Client: The target is a RsaL-like HTH domain-containing protein from Betaproteobacteria: MNKPKYFIESGEAAKLLRSKLGMNQADFWSRISVTQSGGSRYESGRNLPKPVRLLLHLAYAPEKQAMAMLKFLRQSESD

The starting design is an 89-residue minibinder: PTIEEYEAMLASIWAQLLELLQPAIAHEDRIHELDQEEKANGGKATPAIKAERAENKKKIAEIFKPMIKLIRKMEEVLQGMEAEKKRQS

Computed backbone of the complex, before any changes:
Amino acid sequence: MNKPKYFIESGEAAKLLRSKLGMNQADFWSRISVTQSGGSRYESGRNLPKPVRLLLHLAYAPEKQAMAMLKFLRQSESD
Amino acid sequence: PTIEEYEAMLASIWAQLLELLQPAIAHEDRIHELDQEEKANGGKATPAIKAERAENKKKIAEIFKPMIKLIRKMEEVLQGMEAEKKRQS
Repeated sequence: MNKPKYFIESGEAAKLLRSKLGMNQADFWSRISVTQSGGSRYESGRNLPKPVRLLLHLAYAPEKQAMAMLKFLRQSESD
Repeated sequence: PTIEEYEAMLASIWAQLLELLQPAIAHEDRIHELDQEEKANGGKATPAIKAERAENKKKIAEIFKPMIKLIRKMEEVLQGMEAEKKRQS
């Protein structure tokens, strides 16, 4: 099974999506409990940590893309 | 479980993911500060910088593990909810 790509790979990509959705920083980033100031730093070039990229994917990716990530993570390692 | 019970399970999982995200952000912010200190030191990382950077990366990895477990549970709940929706239709 191919690894799905993160829907949002960087703060710059997040800024582009936010602009496309017509959302201000506080509304966009609060969906994953990131502060407006935290979001501003990501959009300005701060490294976007993998956990943040994961939750952005789950919150903003189209349903099929989000489900593909969930299925991949469930299958990638057995306990 | 009813559809409403599945939705409550999803909300609980999401809340737990958001709580785990906060310390992961804090550890990444600390790594950023250490990177800035390295730049201010002519691009040379002292042993203290290296040790603290490694510790913060370890903490993030430790947080990511339970996040993945919650995501696996989320997928299971979503599958159960879809099956229940089909039973009700």

What does the site look like?

Consultant: Two binder helices cover a hydrophobic patch that includes the target's Ile32, Pro51, Val52, Leu55, Leu58, Leu70 and Leu73. At its edges, target Arg46 meets the first helix and target Arg74 the second. All structures and outcomes here are computed predictions, untested by experiment.

Client: Taking that design as the baseline, what about mutating its glutamate 76 to aspartate?

Consultant: Glu76, in the second helix, lies against target Arg74 and forms a salt bridge with it. The mutation is predicted to be neutral. Aspartate loses the packing but keeps the charge pair, which may be enough here.

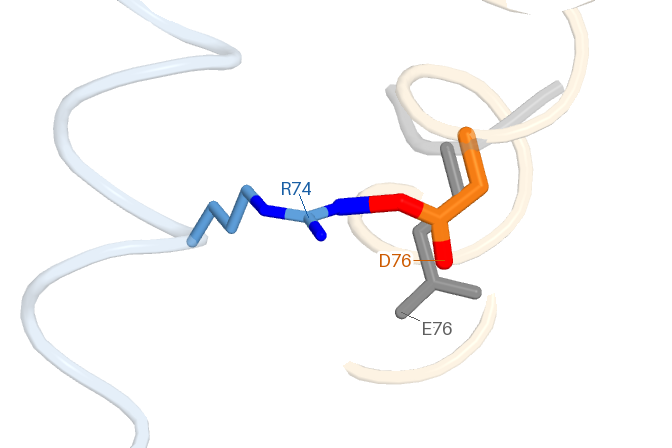
Glutamate 76 to aspartate, with the old side chain gray, the new one orange and target Arg74 blue. The close-ups each come from a single predicted structure, whose polar contacts are dashed; a bond that most other predictions lack is treated as absent in the text.

Client: And histidine 32 to glutamate?

Consultant: His32, in the first helix, rests on target Arg46 and hydrogen-bonds to it. Computed binding goes down sharply. The model finds no reliable placement for this variant, so the cause is uncertain, but an opposite charge appears to be no substitute for the ring.

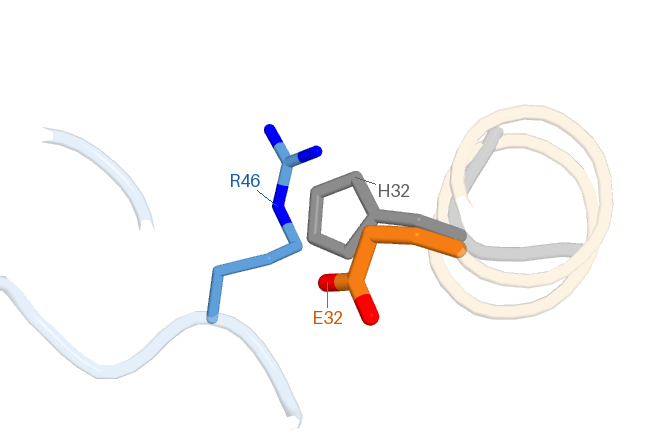
Histidine 32 to glutamate, overlaid on the baseline's pose beside target Arg46.

Client: What does glutamate 28 to aspartate do?

Consultant: Glu28, in the first helix, reaches a target loop, hydrogen-bonding to Asn47 and touching Pro49. This is a large predicted gain, and the variant becomes the baseline. Asp28 keeps only the Pro49 contact. A shorter side chain may fit the loop more easily, but the contacts don't explain the gain.

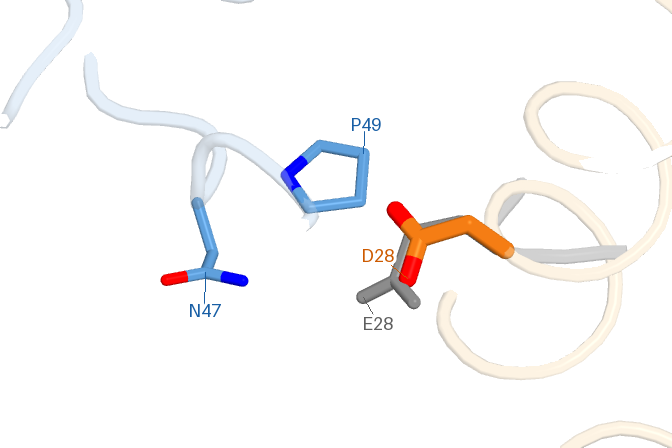
Glutamate 28 to aspartate, with target Asn47 and Pro49.

Client: How about leucine 18 to methionine?

Consultant: Leu18 sits in the first helix against target Ile32 and Ser33. The variant is far less likely to bind, by the model. No dependable complex emerges; perhaps this spot needs leucine's branched shape, which the flexible methionine lacks.

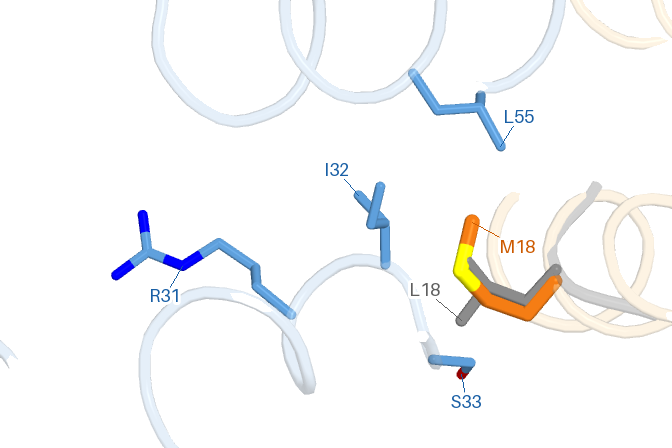
Leucine 18 to methionine, near target Arg31, Ile32, Ser33 and Leu55.

Client: Tryptophan 14 to isoleucine?

Consultant: Trp14, one turn earlier, covers target Ile32, Leu55, Leu58 and Ala59. The predicted loss is large, and the binder's position becomes uncertain. Isoleucine is hydrophobic too, but probably too small to span the same surface.

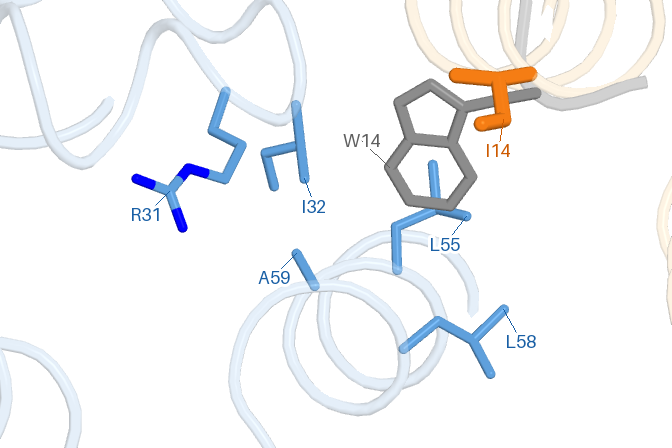
Tryptophan 14 to isoleucine, among target Ile32, Leu55, Leu58 and Ala59.

Client: What happens with threonine 2 to serine?

Consultant: Thr2 lies in a loop at the binder's beginning and has no consistent contact with the target. Computed binding stays about level. Serine makes none either, which likely explains it.

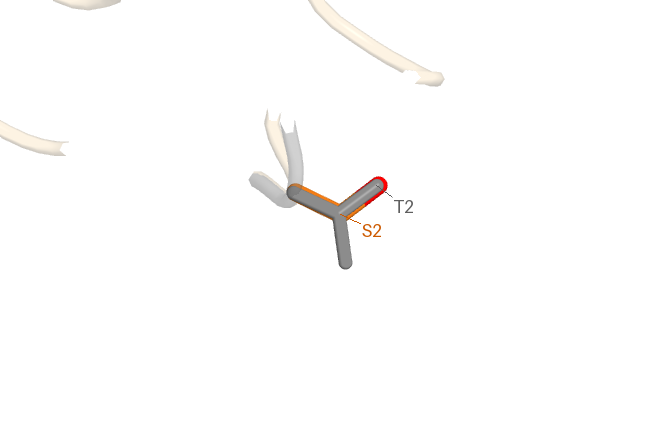
Threonine 2 to serine, with no target residue close enough to show.

Client: And leucine 21 to isoleucine?

Consultant: Leu21, in the first helix, nestles among target Ile32, Pro51, Val52 and Leu55. The variant is predicted to bind worse. Ile21 keeps the others but misses Ile32, suggesting that moving the branch toward the backbone spoils the fit even at equal size.

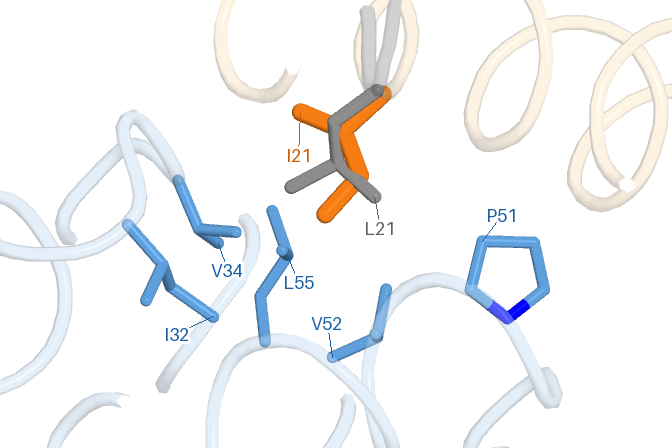
Leucine 21 to isoleucine, with target Ile32, Pro51, Val52 and Leu55.

Client: What about phenylalanine 64 to aspartate?

Consultant: Phe64, in the second helix, lies across target Lys50, Pro51 and Leu54. The model sees little change in binding, so phenylalanine stays. Asp64 forms a salt bridge with Lys50, and binder Arg72 picks up a contact with target Glu77. The charge pair may offset the lost packing.

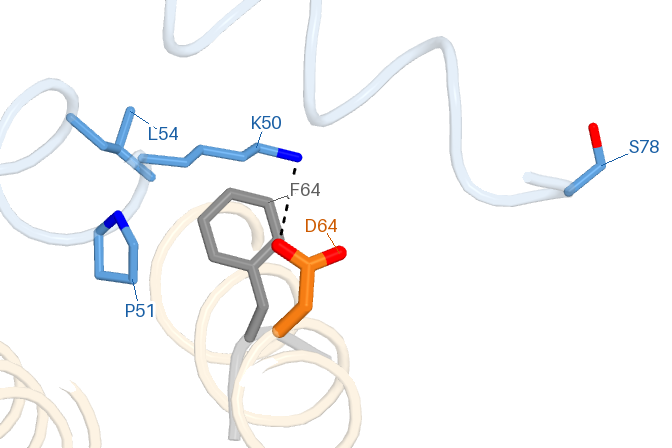
Phenylalanine 64 to aspartate, beside target Lys50, Pro51 and Leu54.

Client: Glutamate 75 to lysine?

Consultant: Glu75, in the second helix, touches target Leu70, Lys71 and Arg74, pairing with the arginine's charge. The mutation is predicted to be strongly deleterious. Lys75 still meets Leu70 and Lys71 but loses Arg74 entirely, plausibly because this positive patch repels another positive charge.

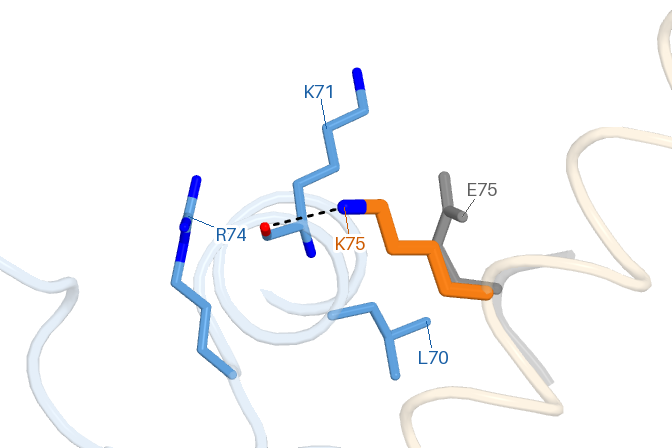
Glutamate 75 to lysine, facing target Leu70, Lys71 and Arg74.

Client: And glutamate 75 to tyrosine?

Consultant: This replaces the same glutamate, with its packing and its salt bridge to target Arg74. Computed binding goes up, and Tyr75 joins Asp28 in the baseline. The ring contacts target Leu70, Lys71, Arg74 and now Met67, while binder Arg72 gains a contact with target Glu77. Broader packing without a positive charge seems to outweigh the salt bridge.

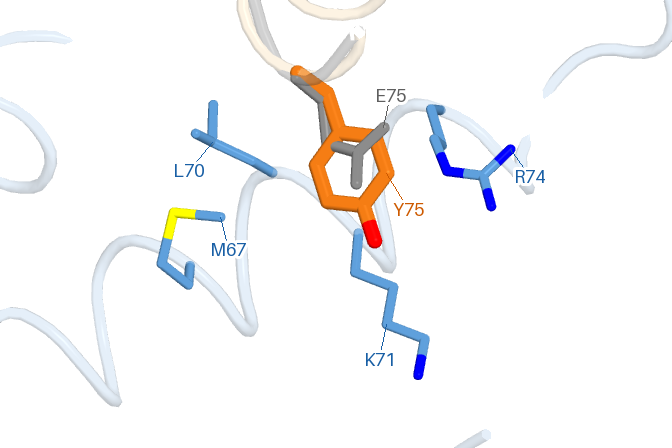
Glutamate 75 to tyrosine, facing target Met67, Leu70, Lys71 and Arg74.

Client: How does histidine 32 to tyrosine fare?

Consultant: His32 still leans on target Arg46 and hydrogen-bonds to it. There is no clear predicted gain or loss, and histidine stays. Tyr32 keeps the packing without the hydrogen bond. Taken with the glutamate variant, this suggests that a ring against the arginine matters more than that bond.

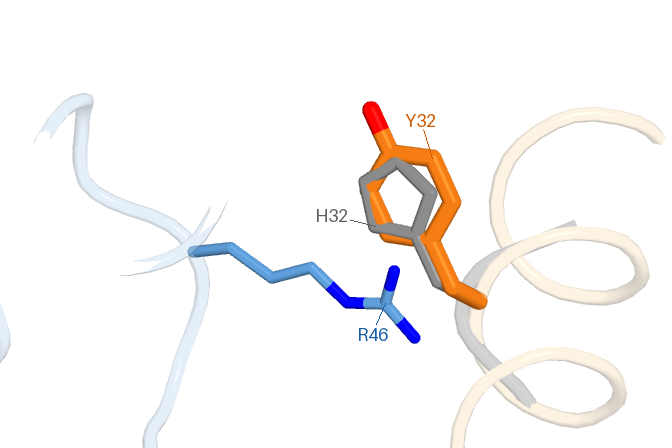
Histidine 32 to tyrosine, next to target Arg46.

Client: What about glutamate 76 to aspartate on this baseline?

Consultant: Here Glu76 has no lasting contact with the target. The variant is predicted to bind better and becomes the baseline. Asp76 rests against target Arg74 and forms a salt bridge with it. Binder Ile71 also gains target Leu58, while binder Arg72 lets go of target Glu77. Earlier, aspartate only preserved a salt bridge; now that binder position 75 offers none, it restores one, which may explain the different outcome.

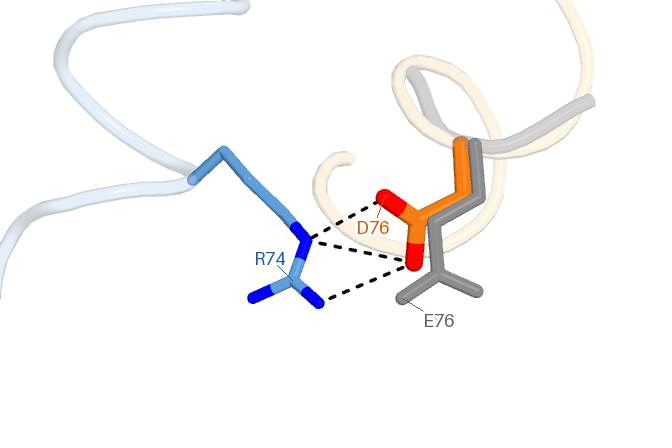
Glutamate 76 to aspartate, next to target Arg74.

Client: Leucine 21 to tyrosine?

Consultant: Leu21 still fills the space between target Ile32, Pro51, Val52 and Leu55. The result is a predicted loss. Tyr21 trades packing against Ile32 for a hydrogen bond to its backbone, and binder Ala24 and Ile25 come away from target Pro51 and Val52. The larger ring probably crowds the site.

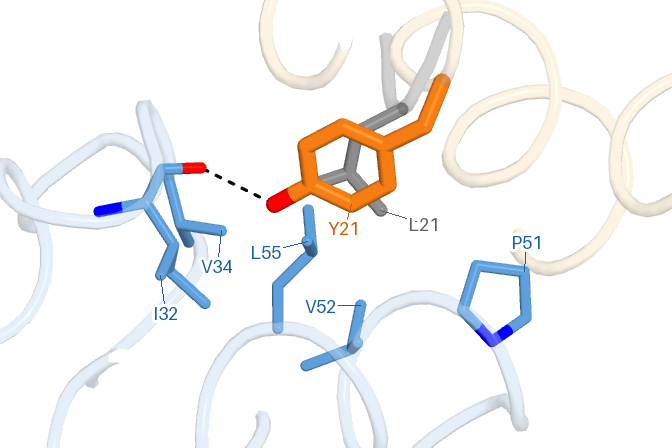
Leucine 21 to tyrosine, among target Ile32, Pro51, Val52 and Leu55.

Client: And leucine 21 to glutamate?

Consultant: The same leucine is replaced, in the same hydrophobic cluster. Computed binding goes down. Glu21 touches only target Val52 and Leu55, and the second helix loses contacts with target Leu58, Arg74 and Asp79. Burying a charge is likely costly, and all three replacements give up packing against target Ile32.

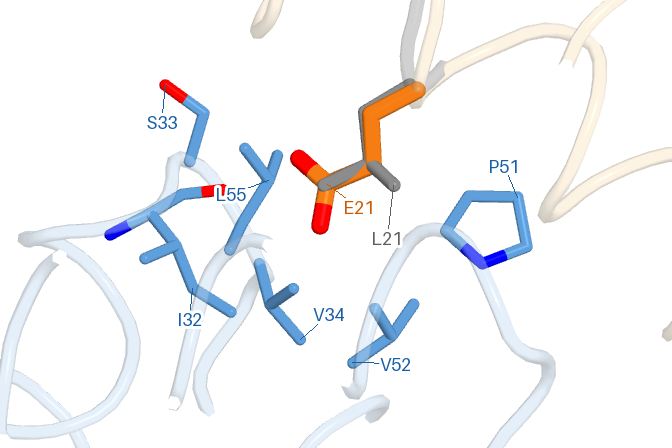
Leucine 21 to glutamate, near target Ile32, Pro51, Val52 and Leu55.

Client: What does leucine 17 to alanine do?

Consultant: Leu17, in the first helix, touches target Leu55. The variant is about as likely to bind, by the model, and isn't carried forward. Ala17 still reaches Leu55, so bulk seems unnecessary here. Elsewhere, binder Arg72 gains packing against target Leu73 and Glu77, and binder Ile71 loses target Leu54.

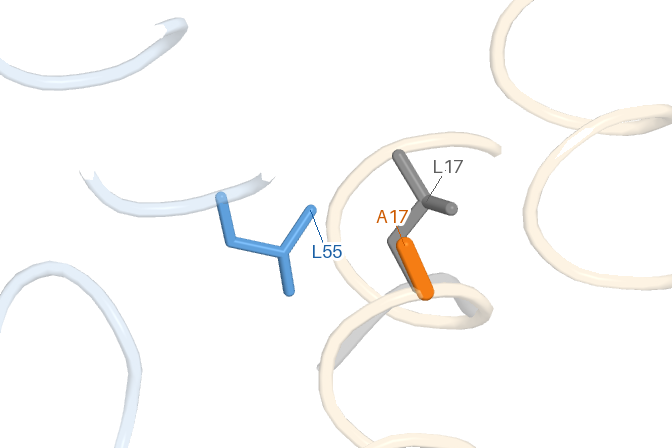
Leucine 17 to alanine, beside target Leu55.

Client: Isoleucine 68 to proline?

Consultant: Ile68 sits within the second helix, against target Leu73 and Asp79. Predicted binding falls steeply. Pro68 touches target Glu77 instead. Binder Ala24 and Ile60 lose target Pro51, binder Phe64 loses target Lys50, and binder Glu82 ends up near the like-charged target Glu63. Proline cannot donate a backbone hydrogen bond, so it probably distorts the helix and shifts the interface.

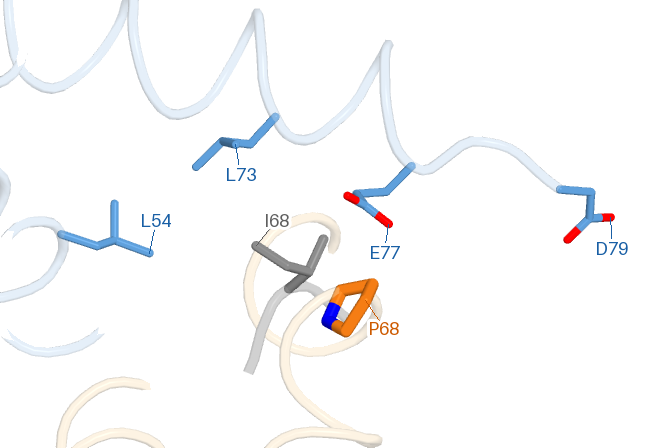
Isoleucine 68 to proline, with target Leu54, Leu73, Glu77 and Asp79.

Client: How about arginine 72 to histidine?

Consultant: Arg72, in the second helix, hydrogen-bonds to the backbone of target Leu73 and Ser76, touches target Arg74 and forms a salt bridge with target Asp79. The mutation is predicted to be neutral, leaving the baseline unchanged. His72 keeps the Leu73 bond and the Arg74 contact, while binder Ile71 loses target Leu58. The missing interactions apparently add little.

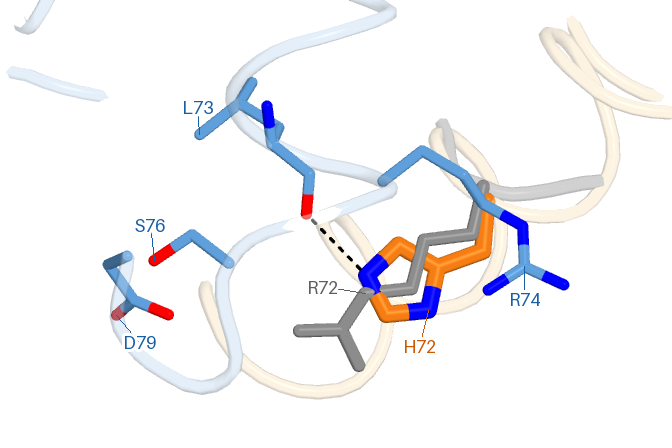
Arginine 72 to histidine, near target Leu73, Arg74, Ser76 and Asp79.

Client: And arginine 72 to alanine?

Consultant: This starts from the same arginine and its polar network. Computed binding again holds about steady, and arginine stays. Ala72 only touches target Arg74. Polar bonds must compete with water, which may be why such a well-connected residue seems dispensable.

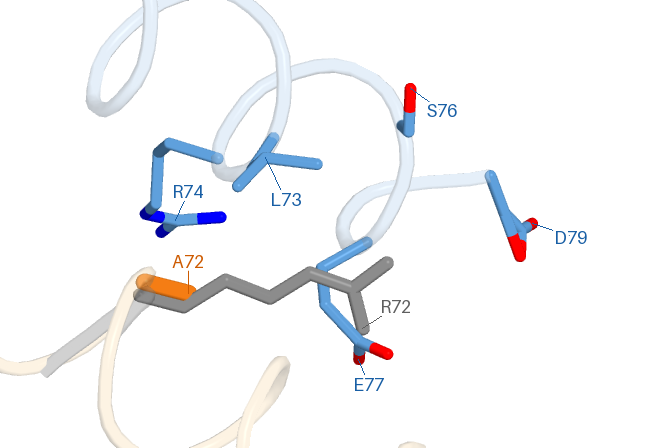
Arginine 72 to alanine, near target Leu73, Arg74, Ser76 and Asp79.

Client: Which design comes out best overall?

Consultant: The one combining glutamate 28 to aspartate, glutamate 75 to tyrosine and glutamate 76 to aspartate. It has a confidently modelled interface and is predicted to bind far better than the start.

Its sequence is: PTIEEYEAMLASIWAQLLELLQPAIAHDDRIHELDQEEKANGGKATPAIKAERAENKKKIAEIFKPMIKLIRKMYDVLQGMEAEKKRQS

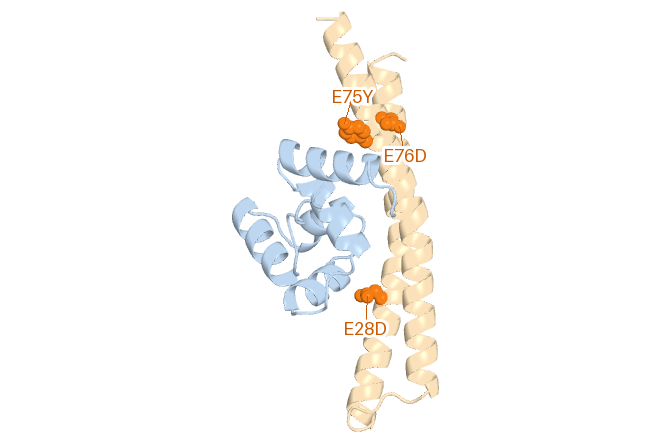
The whole final complex, with the target pale blue, the binder pale orange and side chains that differ from the start as orange spheres.

Client: So what does this target want from a binder?

Consultant: The predictions favor closely fitted hydrophobic side chains on the binder's first helix: Trp14, Leu18 and Leu21, gathered around target Ile32 and Leu55. Further along, they favor the short Asp28 by target Pro49 and a ring at binder position 32 against target Arg46. On the second helix, they favor Tyr75 for broad packing, with Asp76 beside it to pair with target Arg74.

Binder positions 2, 17, 64 and 72 tolerate the replacements considered. The predictions argue against reshaping binder positions 14, 18 and 21, even conservatively, and against glutamate at 32, a positive charge at 75 or proline at 68.